# A helical minibinder against a cadherin-like beta sandwich

The target is a cadherin-like beta sandwich domain-containing protein, possibly just one domain of it.

Target sequence: MANLTGFRRDNDGLFATKDPSSNIQWGLDFTDYLASGDSISSASATISTVTGDSTPLDFPTNMATDVYITGGKLVSIRLEAGSVQNVYTIKVTIVTAQGDTDARSFRVIVQEKTL

Starting binder, 72 residues: SYNMAEMAEGMYDYLEEQPDDEEAEAMFDELMDLLTEYAPVAANDTRARQAIMDRMNRLYARFLAHRDERLQ

Backbone model:
Amino acid sequence: MANLTGFRRDNDGLFATKDPSSNIQWGLDFTDYLASGDSISSASATISTVTGDSTPLDFPTNMATDVYITGGKLVSIRLEAGSVQNVYTIKVTIVTAQGDTDARSFRVIVQEKTL
Amino acid sequence: SYNMAEMAEGMYDYLEEQPDDEEAEAMFDELMDLLTEYAPVAANDTRARQAIMDRMNRLYARFLAHRDERLQ
């Protein structure tokens, strides 16, 4: 499992923190979820939206480009923006090679990360 | 007062070192629930947003008192 900026490997209440100006990649490791010999065949993600949010958390390019699978077990996600003091829910949905569909959600807390 | 990232990271960092602290884990779960309540109002309901933020600040103060007693 890769430990990316703002992401916690052993987090029981999965969350990440993000500076609004950062444009970085985060990883979700599905190794412990997957059955022996299984792998991720496809992955997608949604980002929660809230009325009135003028600078929402978003994919820098688009979901198909910014959400991808590495090594059959890691889903990488690139995110940009987000309004300061907002919280977003990211839902990552996978389909496995053996035909299972499942999802994981985590929260992104956007705050200026200074001094 | 504290920001939300500081609160979440502070509780998480403590629990990494004290994983058997059931009271702190309950406080962390409560913070995660409050973040869930906060998200839909963060951009559109100033009064609700502030009320939930106040609840998070009181929870974090309680957490810090608990942490300090346990570690000292």

All structures and binding outcomes here come from structure prediction; none has been measured.

The binder lays two helices across the target's strands. On helix 1, Met4 rests against target Gln85, Val87 and Ile109, while Glu9 hydrogen-bonds to target Thr17 and pairs with Arg8 and Lys113. Helix 2 covers target Phe15, Val87 and Arg107, and the loop after it reaches target Thr51 and Asp53.

## Helix 2 and the strand face

The first step puts arginine in place of binder Leu35, and the variant is predicted to bind much more weakly. Leucine lies against target Val87, Arg107 and Ile109; with arginine, no reliable pose emerges. A positive charge probably suits neither the nonpolar patch nor the neighbouring arginine.

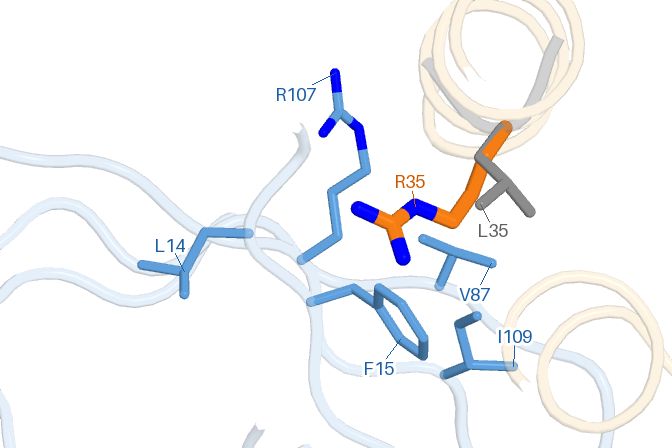
Arginine (orange) in place of Leu35 (gray), overlaid on the earlier pose, with target Leu14, Phe15, Val87, Arg107 and Ile109 in blue. In every panel, a dashed line is a polar contact in that particular model; only those that persist from model to model count as bonds in the text.

With isoleucine in place of binder Pro40, predicted binding is about the same. Proline only grazes target Val50, and isoleucine finds no lasting partner. Nearby, binder Ala43 and Arg49 gain hydrogen bonds to target Thr51 and Asn86, while contacts elsewhere lapse. The starting design remains the current lead.

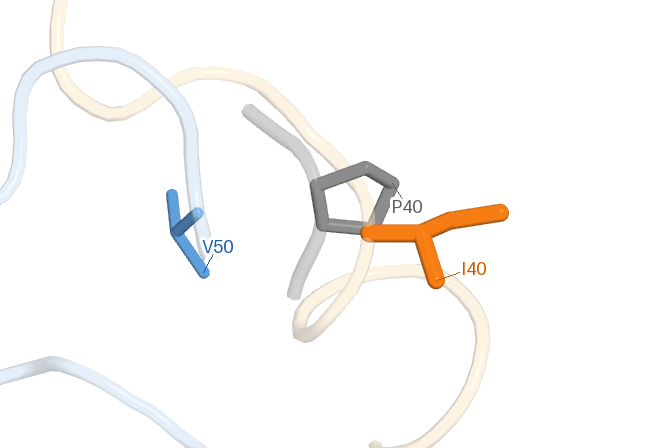
Isoleucine in place of Pro40, near target Val50.

Tryptophan in place of binder Thr36 is predicted to bind more weakly. Threonine hydrogen-bonds to target Arg107, and the variant cannot be placed with confidence. The large ring may crowd a site suited to a small polar group.

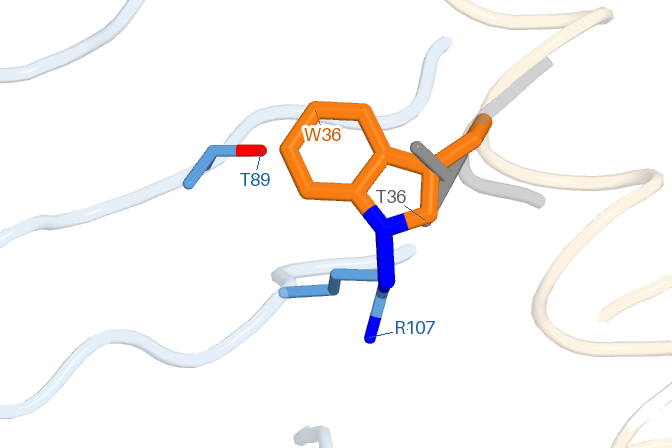
Tryptophan in place of Thr36, with target Thr89 and Arg107.

## Helix 1 and the rim of the interface

Serine in place of binder Met4 gives a design predicted to bind much more weakly. Methionine spans target Gln85, Val87 and Ile109, whereas the serine variant has no dependable pose. Serine is probably too short and polar to cover that surface.

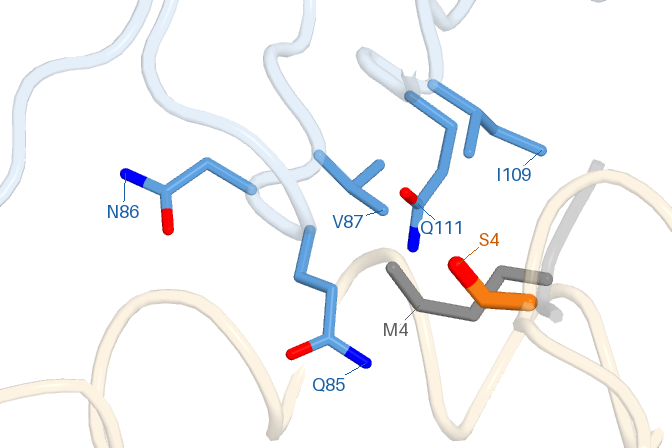
Serine in place of Met4, with target Gln85, Asn86, Val87, Ile109 and Gln111.

The next step combines asparagine in place of binder Phe28 with proline in place of Ala42. The pair is predicted to bind more tightly and becomes the current lead. Asn28 gives up phenylalanine's contacts with target Gly13 and Phe15, and position 42 shifts from target Asn86 to Thr51. Binder Ala43 gains a backbone hydrogen bond with target Thr51, and binder Arg49 bonds to Asn86, while some other contacts go, including Met4's with target Ile109.

Proline may steady the loop, but neither substitution is tested alone. The same hydrogen bonds also appear with Ile40 without a gain, so they cannot be the whole explanation.

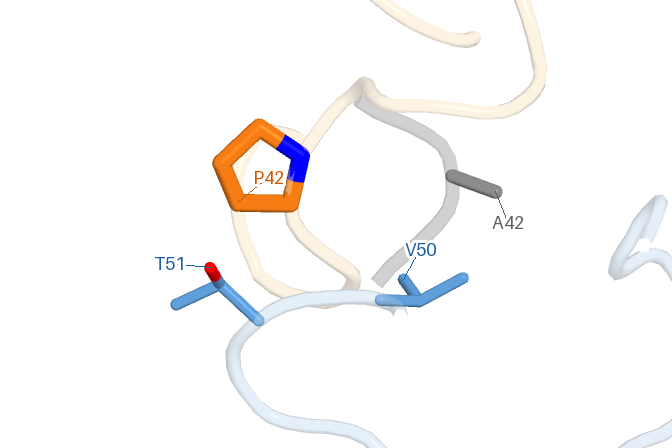
Proline in place of Ala42, with target Val50 and Thr51 and the old binder overlaid on the new pose.

Aspartate in place of binder Glu25 leaves predicted binding essentially unchanged, and the current lead stands. Neither acid holds a steady contact with the target, and the packing of binder Met4 and Leu35 shifts to no net effect.

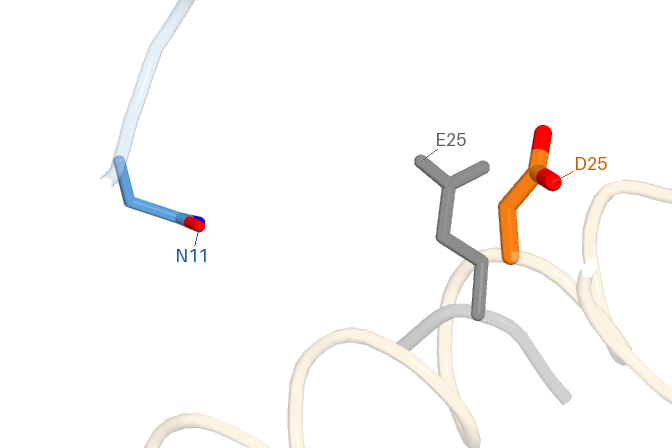
Aspartate in place of Glu25, near target Asn11.

With leucine in place of Arg49, on helix 3, the binder is predicted to bind much more weakly. Arginine hydrogen-bonds to target Asn86, which a leucine side chain cannot do, and no convincing pose remains. The drop is large for that bond alone, so arginine may also support the adjoining binder loop.

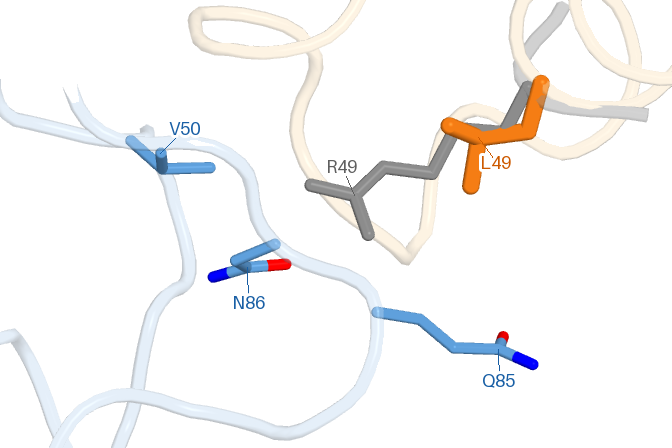
Leucine in place of Arg49, overlaid on the earlier pose, with target Val50, Gln85 and Asn86.

## Around target Thr17 and Val87

Alanine in place of binder Glu9, together with aspartate in place of Ala39, is predicted to bind more weakly. Glutamate's salt bridge to target Arg8 and hydrogen bond to Thr17 disappear, leaving an alanine that just brushes target Phe15. Position 39 trades its contact with target Val87 for a hydrogen bond to Thr89.

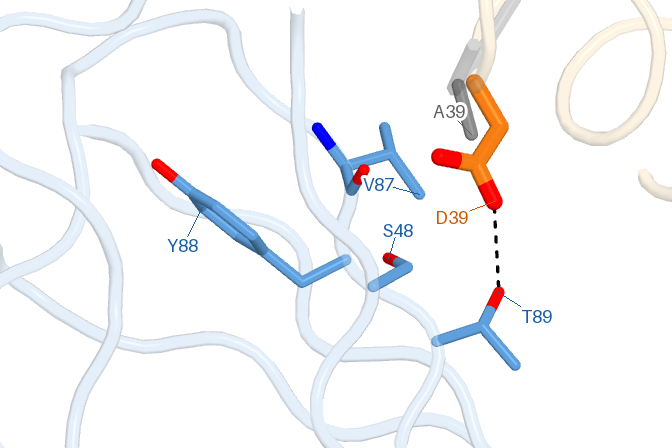
Aspartate in place of Ala39 in the double variant, with target Ser48, Val87, Tyr88 and Thr89.

Aspartate in place of binder Ala39 on its own is predicted to bind about as tightly as the current lead, and is not kept. Here it stays against target Val87 while also bonding to Thr89. This points to the removal of binder Glu9, with its polar contacts, as the likely cost in the previous step.

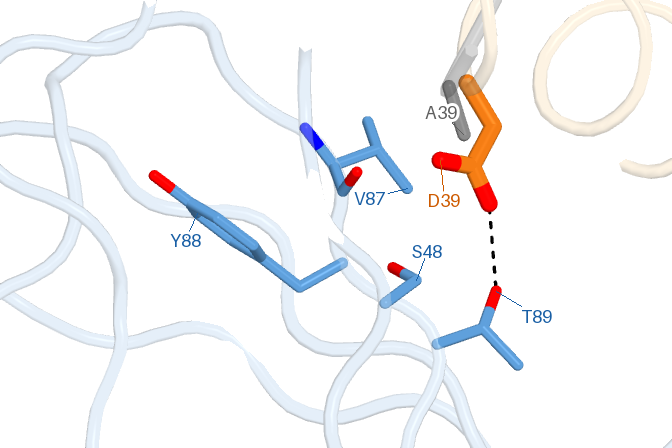
Aspartate alone in place of Ala39, with target Ser48, Val87, Tyr88 and Thr89.

Lysine in place of binder Met4 is predicted to bind much more weakly. In the current lead, methionine sits on target Gln85 and Val87; the lysine variant has no trustworthy pose. Lysine has comparable reach, so this result and serine's together suggest that the site needs nonpolar character as well as size.

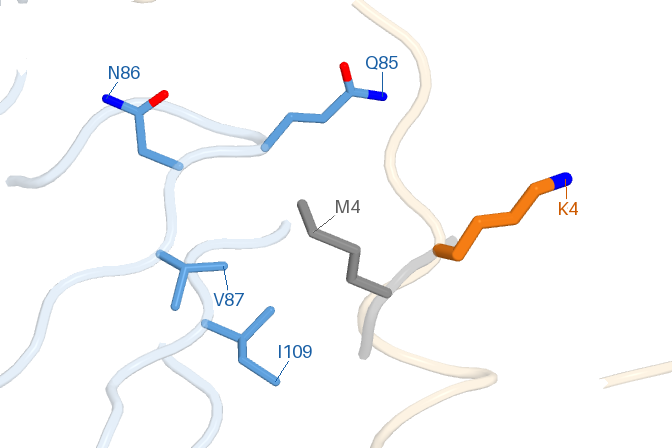
Lysine in place of Met4, overlaid on the earlier pose, with target Gln85, Asn86, Val87 and Ile109.

## Around target Arg107 and the Thr51 loop

With aspartate in place of binder Thr36, the design is predicted to bind more tightly and becomes the current lead. Threonine by now only skims target Arg107, whereas aspartate forms a salt bridge with it, and binder Leu35 regains contact with the same arginine. A short acid plausibly matches the charge without tryptophan's bulk.

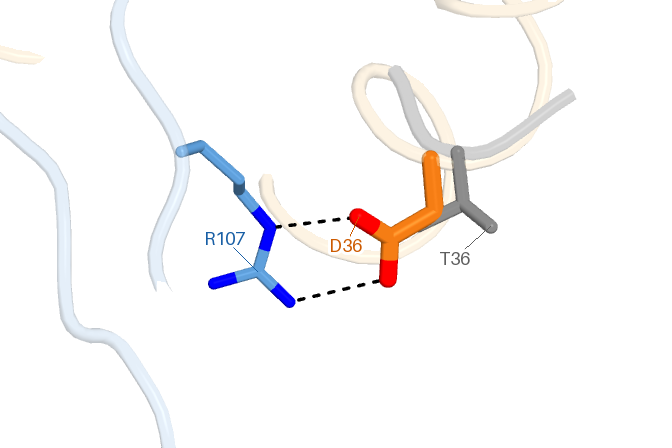
Aspartate in place of Thr36, with target Arg107.

Phenylalanine in place of binder Met32 and serine in place of Ala39 together make little difference to predicted binding, and neither is kept. The ring retains methionine's contacts with target Phe15 and Arg107 and adds Gly13, while serine hydrogen-bonds to the backbone of target Val87. Binder Leu35, however, loses touch with target Arg107 and Ile109, which may offset the gains.

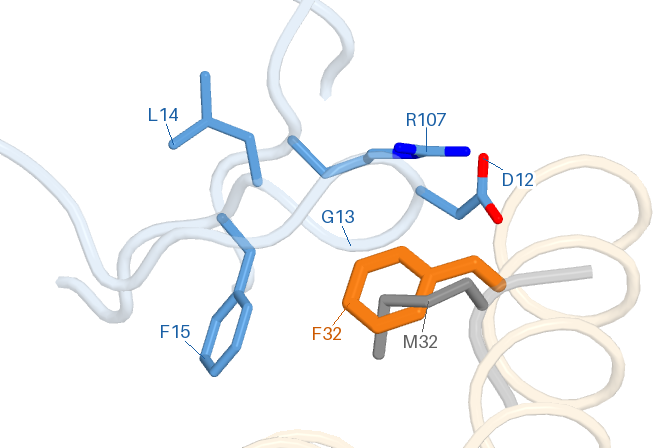
Phenylalanine in place of Met32, with target Asp12, Gly13, Leu14, Phe15 and Arg107.

Glutamate in place of binder Met32, paired with leucine in place of Ala43, is predicted to bind more weakly. Glutamate touches target Arg107 without a salt bridge and no longer meets Phe15. Leucine keeps the backbone bond to target Thr51 and the contact with Gly52, adding Val50 and Asp53. Losing nonpolar cover on target Phe15 could be the cost, but the two substitutions are not separated.

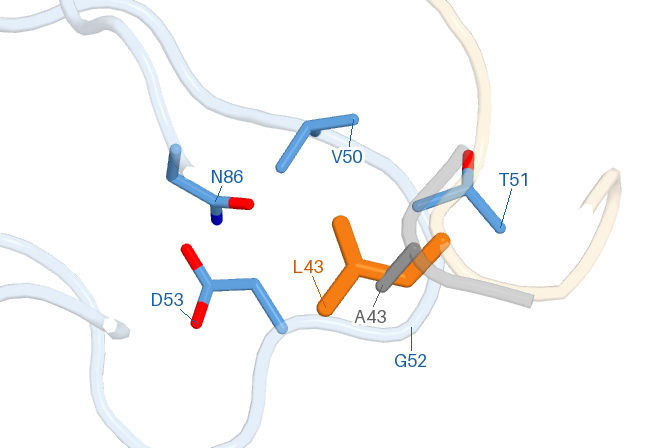
Leucine in place of Ala43, with target Val50, Thr51, Gly52, Asp53 and Asn86.

## The start of helix 1

Leucine in place of binder Met4 is predicted to bind more tightly and takes over as the current lead. It keeps target Gln85 and exchanges Val87 for Ile109, which binder Leu35 stops touching. Unlike serine and lysine, leucine preserves the site's hydrophobic character, and its less flexible side chain may settle more readily than methionine's.

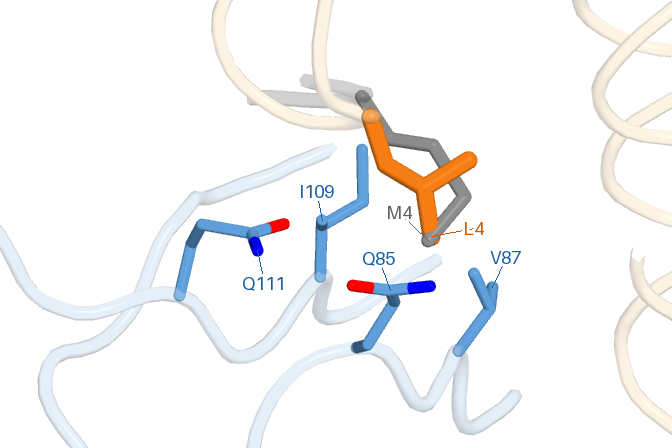
Leucine in place of Met4, with target Gln85, Val87, Ile109 and Gln111.

One position along, tyrosine in place of binder Ala5 is predicted to bind more weakly. Both residues lie against target Thr17 and Gln111, so the contacts do not explain the loss. There may simply be too little room for a ring.

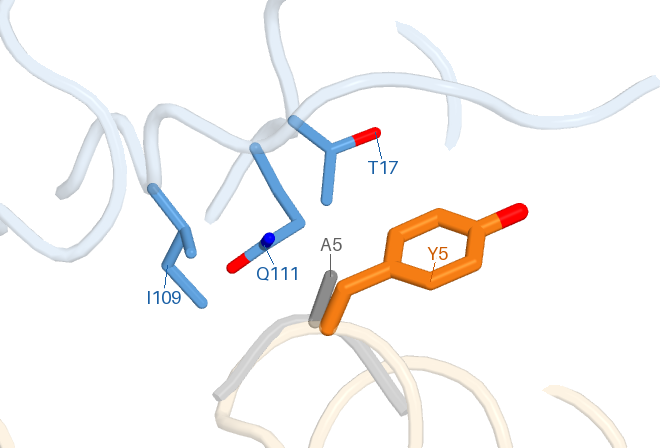
Tyrosine in place of Ala5, with target Thr17, Ile109 and Gln111.

## Charged and outlying positions

Aspartate in place of binder Glu16, with arginine in place of Asp36, yields a design predicted to bind more weakly. Position 16 loses its faint contact with target Arg8. Arg36 finds a salt bridge to target Asp12, but gives up the one to Arg107 and sets a like charge beside it. Repulsion is a plausible cause, though either substitution could contribute.

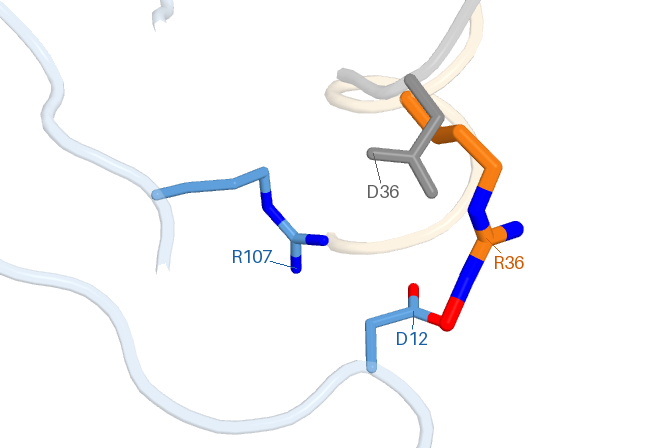
Arginine in place of Asp36, with target Asp12 and Arg107.

Asparagine in place of binder Glu16 is also predicted to bind more weakly. A marginal contact with target Arg8 becomes one with Asp10. Elsewhere, binder Leu4 leaves target Gln85, and binder Leu35 picks up Phe15 and Ile109. These shifts offer no clear explanation, although glutamate's charge or helix preference may matter. The result also cautions against attributing the previous loss to Arg36 alone.

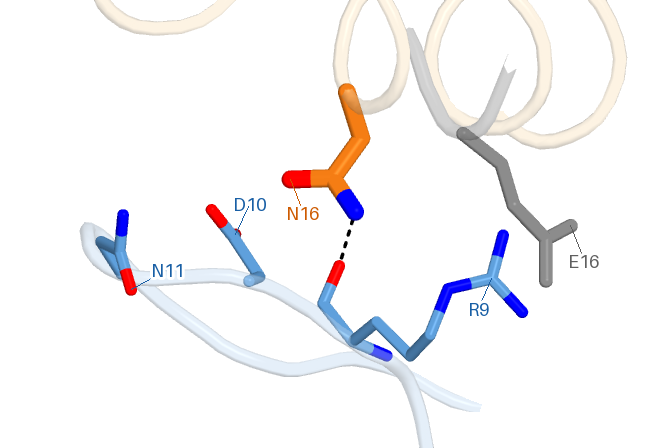
Asparagine in place of Glu16, with target Arg9, Asp10 and Asn11 and the old binder overlaid on the new pose.

Alanine in place of Gln72, at the binder's C-terminus, leaves predicted binding about where it was and is not kept. Neither residue engages the target.

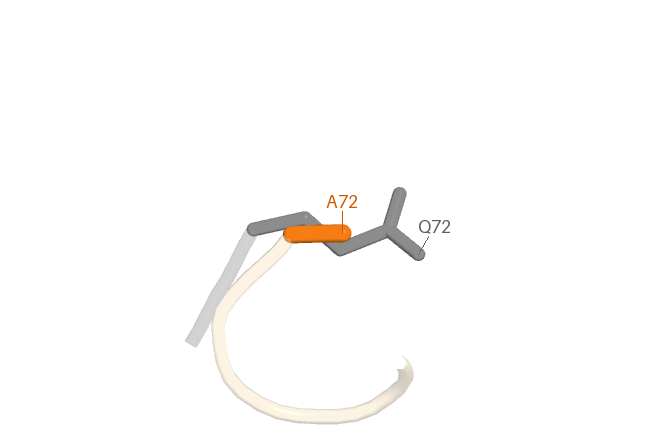
Alanine in place of Gln72, with no target residue near enough to show.

## What the target wants

The best design overall carries leucine in place of Met4, asparagine in place of Phe28, aspartate in place of Thr36 and proline in place of Ala42. It is predicted to bind much more tightly than the start, with a confidently modelled interface.

Its sequence: SYNLAEMAEGMYDYLEEQPDDEEAEAMNDELMDLLDEYAPVPANDTRARQAIMDRMNRLYARFLAHRDERLQ

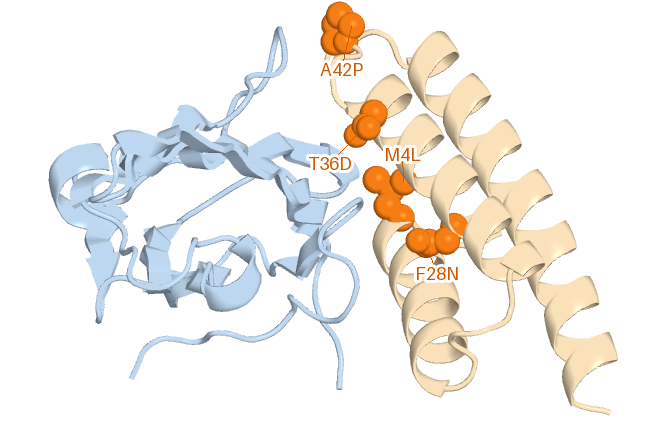
The whole final complex, with the target pale blue, the binder pale orange and side chains that differ from the start as orange spheres.

On helix 1, the predictions favor a medium-sized hydrophobic residue at position 4, best leucine, against target Gln85 and Ile109. They favor alanine over tyrosine at 5, glutamate at 9 to bond with target Thr17, and glutamate at 16. Binder Ala8 and Tyr12 cover target Phe15, but neither is varied here.

On helix 2, they favor a short acid at 36 facing target Arg107 and, less certainly, a nonpolar residue at 32. Binder Tyr38 and Ala39 lie on target Val87, and position 39 tolerates aspartate. Beyond that helix, they favor Arg49 bonded to target Asn86, and Pro42 beside target Thr51, though the proline's benefit is known only together with Asn28.

The predictions argue against serine or lysine at binder position 4, leucine at 49, large rings at 5 or 36, and positive charge at 35 or, probably, 36. The substitutions tried at 25, 40 and 72 make little difference, and added contacts alone are no guarantee of tighter predicted binding.